Scientist: The target is the 50S ribosome-binding protein YggL from Achromobacter.

Target sequence: MQLYAAAHKPPSHLLDFIAREVSVRTYRSIAPVNGRLRQLNRRQRKKLHVGEFQELHFEVRGSLVSGIDEDAFLDEFIAWIESCNLYFAGGFNEGEIGGIVLAGVGSPTEEQRQSVVRWFKERPEVAEVEAGNFQDSFYGYD

Starting nanobody, numbered sequentially along its chain: QVQLQESGGGLVQAGGSLRLSCAASGSILSIDIMGWYRQAPGKQREFVAISKGENTLYAGSVKGRFTISRDNAKNTVYLQMNSLEPEDTAVYYCNVNKDKDQYWGQGTQVTVSA

Predicted structure:
Amino acid sequence: MQLYAAAHKPPSHLLDFIAREVSVRTYRSIAPVNGRLRQLNRRQRKKLHVGEFQELHFEVRGSLVSGIDEDAFLDEFIAWIESCNLYFAGGFNEGEIGGIVLAGVGSPTEEQRQSVVRWFKERPEVAEVEAGNFQDSFYGYD
Amino acid sequence: QVQLQESGGGLVQAGGSLRLSCAASGSILSIDIMGWYRQAPGKQREFVAISKGENTLYAGSVKGRFTISRDNAKNTVYLQMNSLEPEDTAVYYCNVNKDKDQYWGQGTQVTVSA
């Protein structure tokens, strides 16, 4: 029944967001696809998080050079990403920052995903960055 | 592999200046990040300055006094250290990041006398 596996301790407001999304979900059943979406009205599509109400996220991971104040870096990243109406749930593990990026409303765009990658690439303390593909926040992970 | 050679350390009076150099050799393609760290006796190694592309980052204790620069044609990074204080006494290490690997120099001693 869990939509997210929390890999790291997320901020409390993201915990509330994730918990709320899990509690709204009545099934981990397959989302209605293709030929079935025309049978759902707008209220049903919103409740099921399908069609125009699909919510996506993406993973981002960055490796840092040695000796960096990881908390200060994370604070700067959080401040920046929230200024873009995006949210990050993740943390540090062995010199690597990693987690998921969520939109405050709906899904991140490809332009926003590239903006996150660019932000990491331009930081002097970041040696490498990778961003994952968009994944549905309510139905199965690939 | 990348080999690093630091130079320019030495003994200097407080208020003086030194310029450190670090030349990278070997498999030097794709060196993106070059920087300086230091370790004083009895302390942990700390970051001093980093250069990546046109961007730089300085430790708060050296900002305004130290300047990092690089010559990409020579794969060399410099640290101009001005207004030196006895607290700057340390072994200074060059560090580079190539792709996901880190390389360190052997270090050069900087001693600032009162």
């Amino acid at each position: 029944m869990q939509l997210y596996a929390a890999a790291h301790k997320p901020p409390s407001h993201l915990l509330d967001f994730i918990a709320r999304e899990v509690s709204v979900r009545t099934y981990r059943s397959i989302a209605p696809v293709n030929g079935r979406l025309r049978q759902l009205n707008r209220r049903q599509r919103k409740k099921l998080h399908v069609g125009e109400f699909q919510e996506l996220h993406f993973e981002v991971r960055g490796s840092l050079v040695s000796g960096i104040d990881e908390d200060a870096f994370l604070d700067e990243f959080i401040a920046w990403i929230e200024s873009c109406n995006l949210y990050f749930a993740g943390g540090f593990n062995e010199g690597e920052i990693g987690g998921i990026v969520l939109a405050g409303v709906g899904s991140p765009t490809e332009e926003q995903r590239q903006s996150v990658v660019r932000w990491f690439k331009e930081r002097p303390e970041v040696a490498e960055v990778e961003a994952g593909n968009f994944q549905d926040s309510f139905y199965g992970y690939d | 592999q990348v080999q690093l050679q630091e130079s320019g350390g030495g003994l200097v009076q407080a208020g003086g200046s030194l310029r450190l150099s670090c030349a990278a050799s070997g498999s030097i393609l794709s060196i993106d990040i070059m920087g300086w760290y230091r370790q004083a006796p009895g302390k942990q190694r700390e970051f001093v300055a980093i250069s990546k592309g046109e961007n730089t980052l300085y430790a708060g204790s050296v900002k305004g006094r130290f300047t990092i620069s690089r010559d990409n044609a020579k794969n060399t990074v410099y640290l101009q250290m001005n207004s030196l204080e006895p607290e700057d006494t340390a072994v200074y290490y060059c560090n580079v990041n190539k792709d996901k690997d880190q390389y360190w120099g052997q270090g050069t001693q900087v001693t600032v006398s009162a």

Colleague: All structures and binding effects here are predicted by computer, not measured in a laboratory.

Scientist: The first mutant is N55K. The binder's Asn55, in CDR2, hydrogen-bonds to the backbone of the target's Glu122 and rests against Pro124. Is the mutant predicted to bind worse than the start?

Colleague: Yes, worse, and it has no reliable pose. Lysine is probably too long to reproduce the short amide's backbone bond. The start remains the working design.

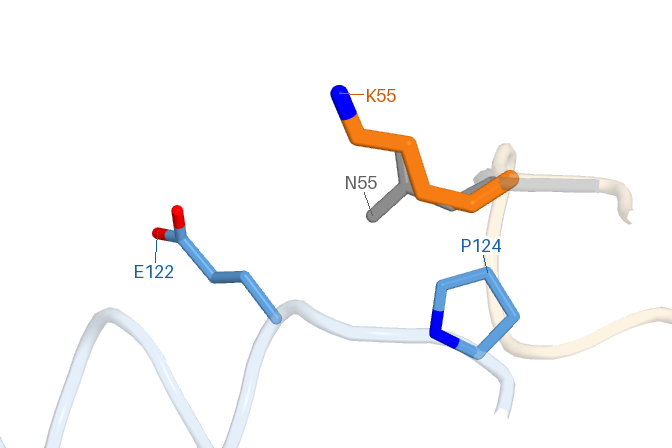
N55K beside the target's Glu122 and Pro124, with the old side chain gray, the new one orange and target residues blue. Throughout, dashed lines are the polar contacts of just the one model drawn; the description keeps to bonds found in a majority of the models.

Scientist: How would you characterise N55I, which replaces that same amide with a branched hydrocarbon?

Colleague: Unfavourable: predicted binding suffers, and again the placement is uncertain. Isoleucine's side chain cannot hydrogen-bond, so both swaps suggest that the link to the target's Glu122 matters. Asn55 stays.

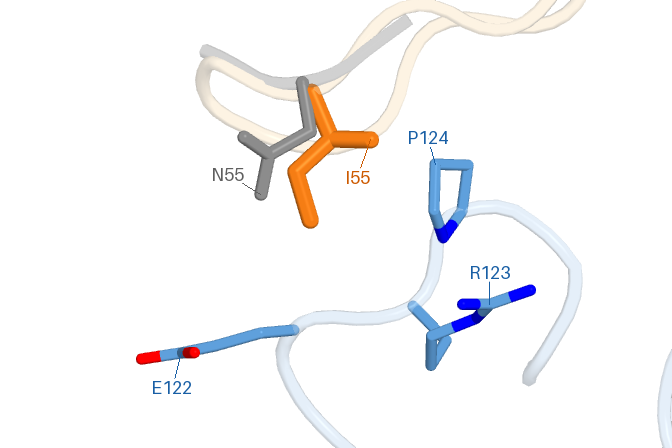
N55I laid onto the earlier design's pose, with the target's Glu122, Arg123 and Pro124.

Scientist: In CDR1, the binder's Ile33 sits against the target's Val65 and Ala127. Explain what I33P does.

Colleague: It greatly enhances predicted binding and joins the working design. Proline keeps the same partners, and the binder's Ile50 now reaches Val65 too. The compact ring may fit this nonpolar patch more closely while stiffening the backbone.

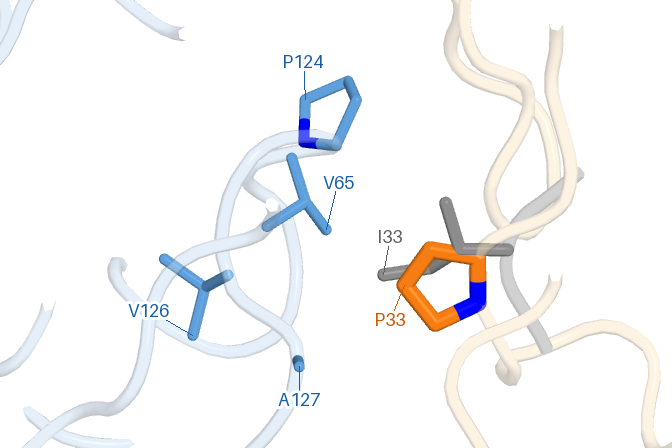
I33P with the target's Val65, Pro124, Val126 and Ala127.

Scientist: The binder's Lys100, in CDR3, lies against the target's Glu128. Is K100Y worse than the working design?

Colleague: No, its predicted binding is better, so we carry it forward. Tyr100 still touches Glu128, now hydrogen-bonds to it through its own backbone, and adds a side-chain bond to the target's Glu130. Those directed bonds seem to be worth more than a positive charge near the acids.

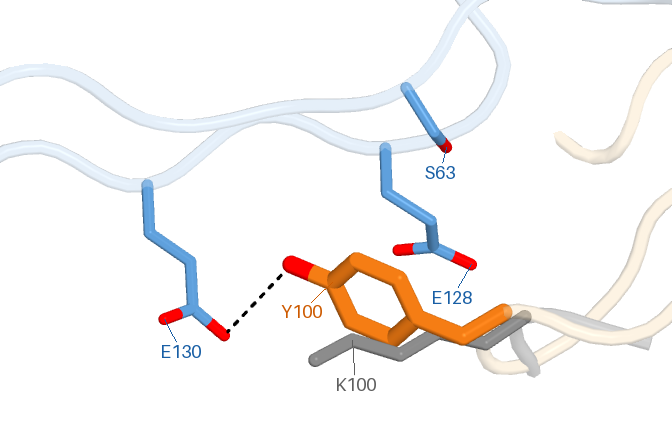
K100Y with the target's Ser63, Glu128 and Glu130.

Scientist: What would you expect from Y100R, which puts a positive charge in place of the tyrosine bonded to those glutamates?

Colleague: Probably weaker binding. Arginine touches the target's Glu128 but loses the hydrogen bonds to both it and Glu130. Opposite charge alone apparently cannot replace a well-placed donor, and we keep Tyr100.

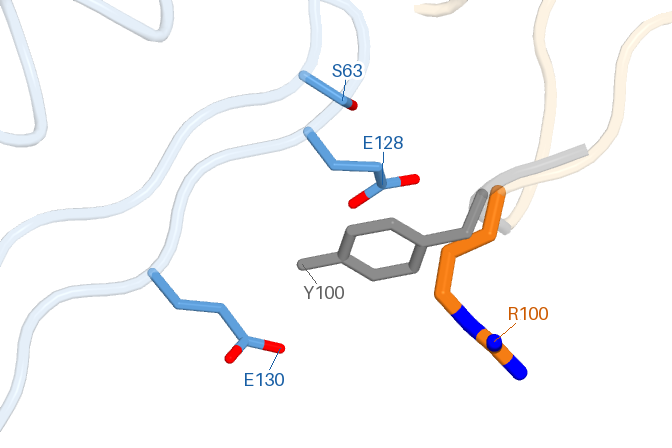
Y100R with the target's Ser63, Glu128 and Glu130.

Scientist: The binder's Ile50, in CDR2, contacts the target's Val65 and Pro124. Is I50L a worse binder?

Colleague: Yes, it is predicted to be far worse, with no convincing docked arrangement. Leucine has the same size but branches one carbon farther out, which suggests that shape matters here as well as hydrophobicity. Ile50 stays.

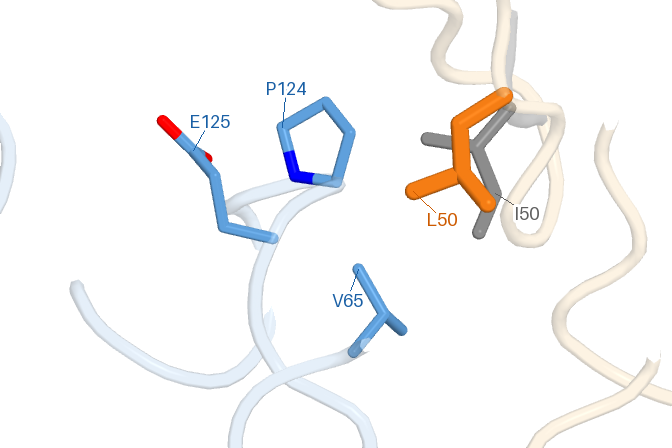
I50L with the target's Val65, Pro124 and Glu125.

Scientist: Characterise Y100F. It removes only the hydroxyl from the residue bonded to the target's Glu128 and Glu130.

Colleague: Unfavourable: modelled binding drops, so tyrosine remains. Phenylalanine still leans on Glu128, but the hydrogen bonds disappear. The binder's Phe47 also loses touch with the target's Gly67 and Ile68. The hydroxyl probably anchors the ring at Glu130 and helps seat the wider interface.

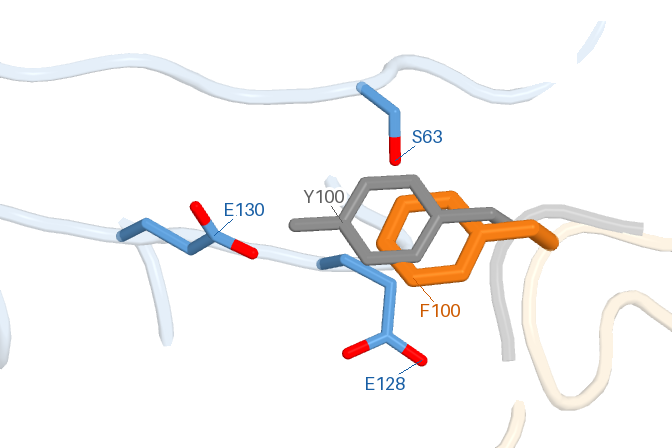
Y100F with the target's Ser63, Glu128 and Glu130.

Scientist: The binder's Asn97, in CDR3, sits against the target's Val65 and Ala127. What does N97Y do?

Colleague: It severely impairs predicted binding and is set aside. Tyrosine keeps those partners and even gains a hydrogen bond to the backbone of the target's Ser66, so the contacts don't explain the loss. The large ring may be hard to accommodate.

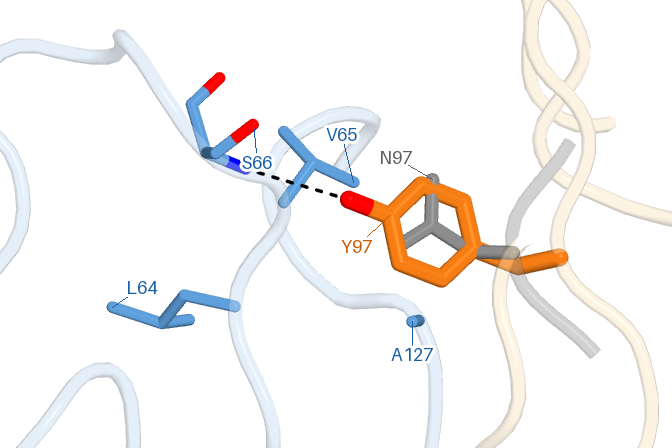
N97Y with the target's Leu64, Val65, Ser66 and Ala127.

Scientist: In CDR2, the binder's Leu57 rests on the target's Pro124 and Glu125. Is L57H worse than the working design?

Colleague: No, it's predicted to be better, and it joins Pro33 and Tyr100 in the working design. Histidine touches the same residues. Elsewhere, the binder's Ile50 loses contact with Val65, and its Asp99 loses a backbone hydrogen bond to Glu128. The gain isn't evident from those contacts, though a small polar ring may suit a spot between a proline and an acid.

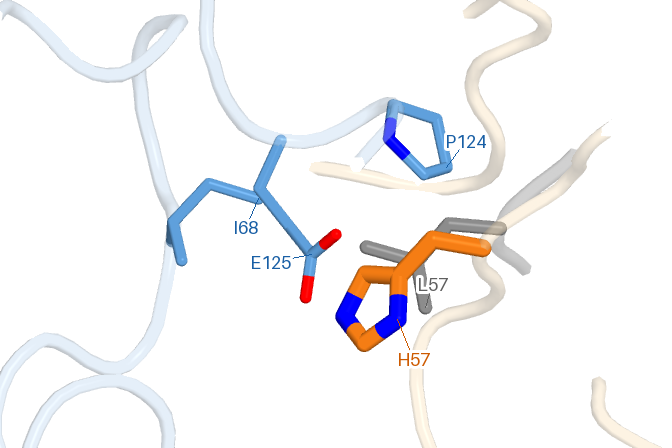
L57H with the target's Ile68, Pro124 and Glu125.

Scientist: That leaves the binder's Ile50 touching the target's Pro124. What should I expect from I50E?

Colleague: Probably much weaker binding, and no dependable pose emerges. Glutamate would press a charge against a nonpolar ring, near the target's acidic Glu125, which is likely costly. We keep isoleucine.

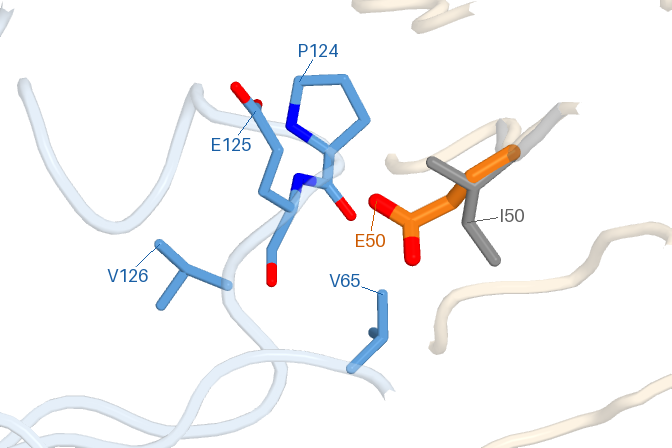
I50E laid onto the earlier design's pose, with the target's Val65, Pro124, Glu125 and Val126.

Scientist: H57S shrinks the side chain lying on the target's Pro124 and Glu125. Is that mutant worse?

Colleague: Yes, it is worse in the prediction. Serine keeps both contacts and adds a hydrogen bond to Glu125, but the binder's Tyr100 loses its backbone bond to Glu128. The new bond may not repay that loss and the smaller surface, so His57 stays.

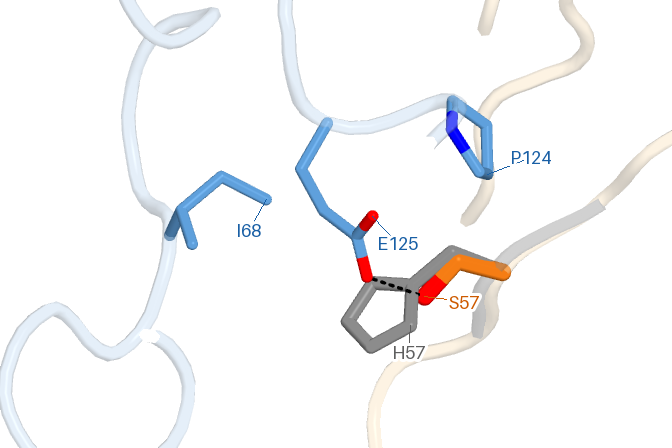
H57S with the target's Ile68, Pro124 and Glu125.

Scientist: The binder's Lys52, in CDR2, hydrogen-bonds to the target's backbone at Lys121, Arg123 and Val126, and lies against Lys121 and Pro124. How would you characterise K52L?

Colleague: Very unfavourable: computed binding falls sharply, and the binder can't be placed with confidence. Lysine's ammonium group probably ties together the backbone carbonyls where a target helix ends and turns into a loop. Leucine offers them no donor, so Lys52 stays.

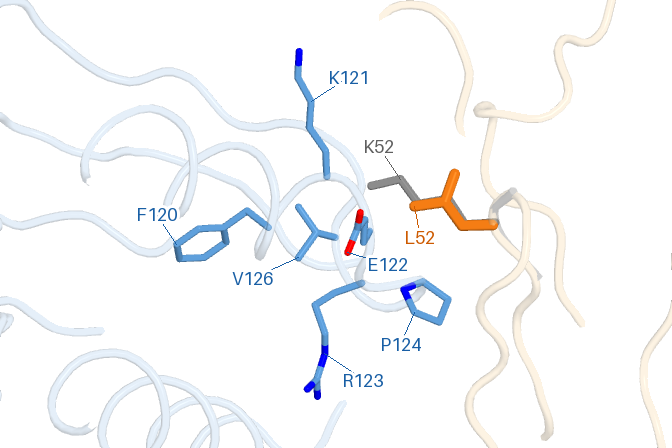
K52L laid onto the earlier design's pose, with the target's Phe120 to Pro124 and Val126.

Scientist: Explain what N97L does, replacing the amide beside the target's Val65 and Ala127 with a hydrocarbon.

Colleague: It badly impairs predicted binding and leaves no trustworthy pose. Nonpolar neighbours might seem to invite leucine, but this result and the tyrosine one suggest that the site prefers something small and polar. We retain Asn97.

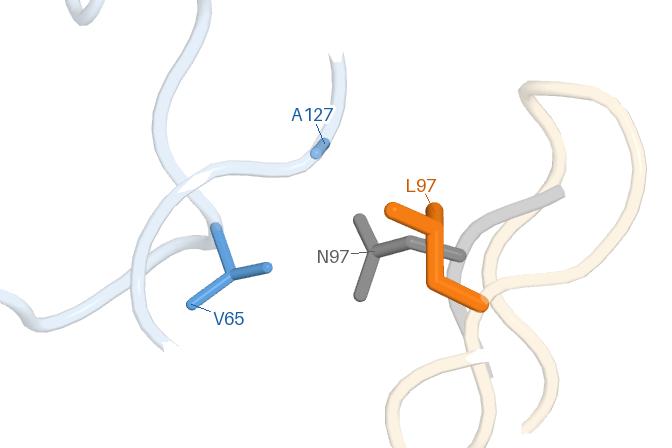
N97L with the target's Val65 and Ala127.

Scientist: The binder's Asp99, in CDR3, only grazes the target's Glu128. Is D99N worse than the working design?

Colleague: No, they're comparable in predicted binding. Asparagine makes just as little contact with Glu128. Removing a negative charge near an acid might be expected to help, but this side chain is probably too peripheral to matter. The working design keeps Asp99.

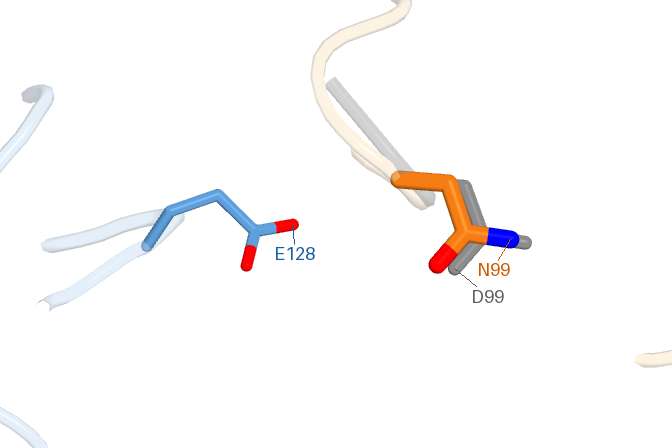
D99N with the target's Glu128.

Scientist: What would you expect H57F to do, with a nonpolar ring replacing the histidine on the target's Pro124 and Glu125?

Colleague: Probably weaken binding a great deal. The binder shifts to a different pose, with Phe57 against the target's Ser107, Pro108 and Thr109. A larger ring without polar atoms may fit the original site poorly. Histidine remains.

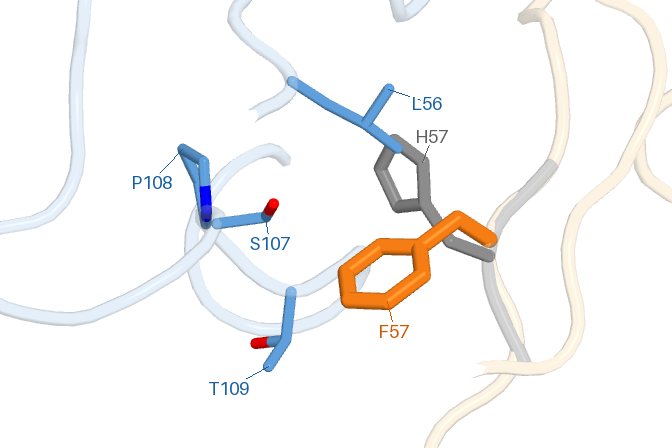
H57F with the old binder laid onto the new pose, near the target's Leu56, Ser107, Pro108 and Thr109.

Scientist: The binder's Pro33 sits against the target's Val65 and Ala127. Is P33R worse?

Colleague: Yes, predicted binding is far worse, and no pose is well supported. Arginine is long, flexible and charged, which likely conflicts with a close nonpolar patch. Pro33 stays.

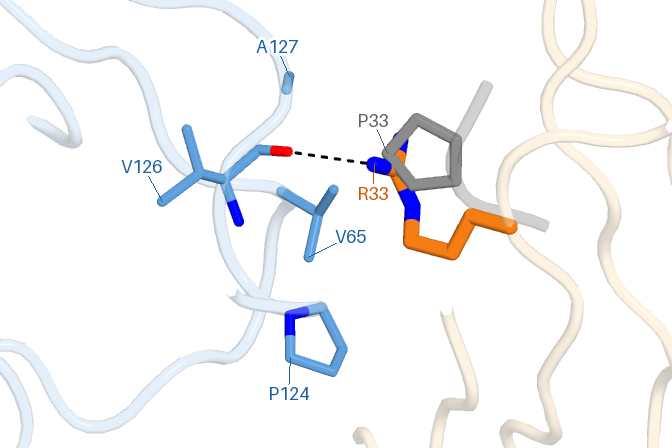
P33R with the target's Val65, Pro124, Val126 and Ala127.

Scientist: Characterise H57W, which keeps a ring nitrogen in the side chain facing the target's Pro124 and Glu125.

Colleague: Strongly unfavourable: modelled binding suffers, and the binder has no settled position. Together with phenylalanine, tryptophan suggests that rings larger than histidine's don't fit, even with a donor. We keep His57.

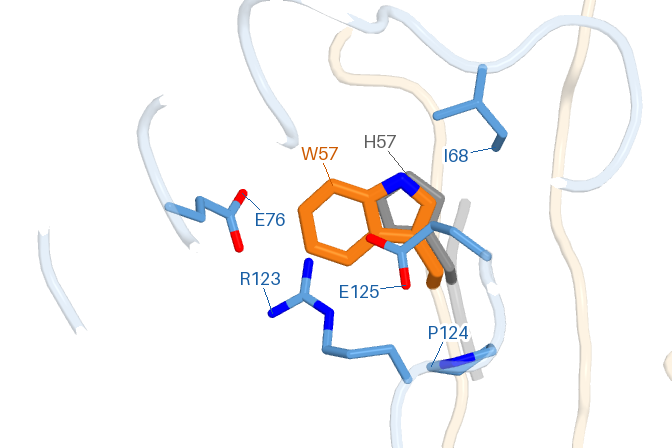
H57W with the target's Ile68, Glu76, Arg123, Pro124 and Glu125.

Scientist: What does K52Q do? It puts a neutral amide in place of the lysine bonded to the target's backbone at Lys121, Arg123 and Val126.

Colleague: It greatly impairs predicted binding, with no reliable pose. Glutamine can donate hydrogen bonds, but it is shorter and uncharged. Since leucine fares badly too, the site seems to need lysine's reach and charged tip. Lys52 stays.

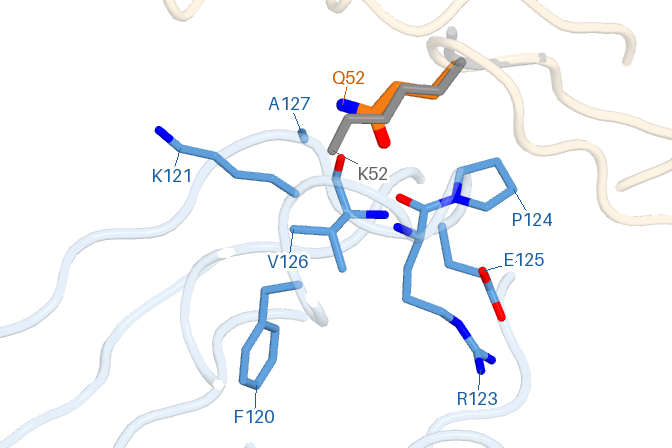
K52Q laid onto the earlier design's pose, with the target's Phe120, Lys121 and Arg123 to Ala127.

Scientist: Which design comes out best overall?

Colleague: The one carrying I33P, K100Y and L57H. It is predicted to bind far better than the start, with a confidently modelled interface.

Final sequence: QVQLQESGGGLVQAGGSLRLSCAASGSILSIDPMGWYRQAPGKQREFVAISKGENTHYAGSVKGRFTISRDNAKNTVYLQMNSLEPEDTAVYYCNVNKDYDQYWGQGTQVTVSA

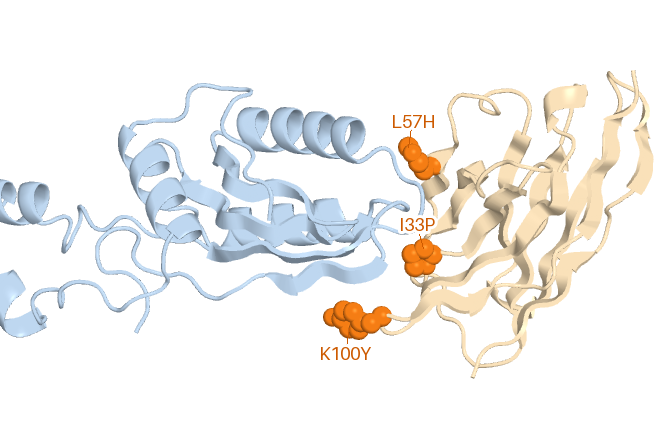
The final complex, with the target pale blue, the binder pale orange and the side chains that differ from the start as orange spheres.

Scientist: So what does this target want from a binder?

Colleague: The predictions favour a close fit to two target stretches, Val65 to Ile68 and Lys121 to Glu130. On the binder, CDR2 grips the loop around the target's Pro124. It does best with Lys52 and Asn55 bonding to the target's backbone, branched Ile50 against the proline, and a modest polar ring at 57 beside Glu125.

The target's Val65 and Ala127 favour compact partners, proline at binder position 33 and asparagine at 97. Its Glu128 and Glu130 favour tyrosine at 100, hydroxyl included, while aspartate and asparagine serve equally at 99. The binder's Tyr37 and Gln102 also hydrogen-bond to the target's Ser66, and Phe47 covers Gly67 and Ile68, though no swap tests them.

The predictions argue against large rings at 57 or 97, a charged side chain at 33 or 50, and giving up the backbone bonds from 52 and 55. They also caution against assuming that a similar residue, an opposite charge or an extra hydrogen bond will help, since the fit of the whole side chain appears to count for more.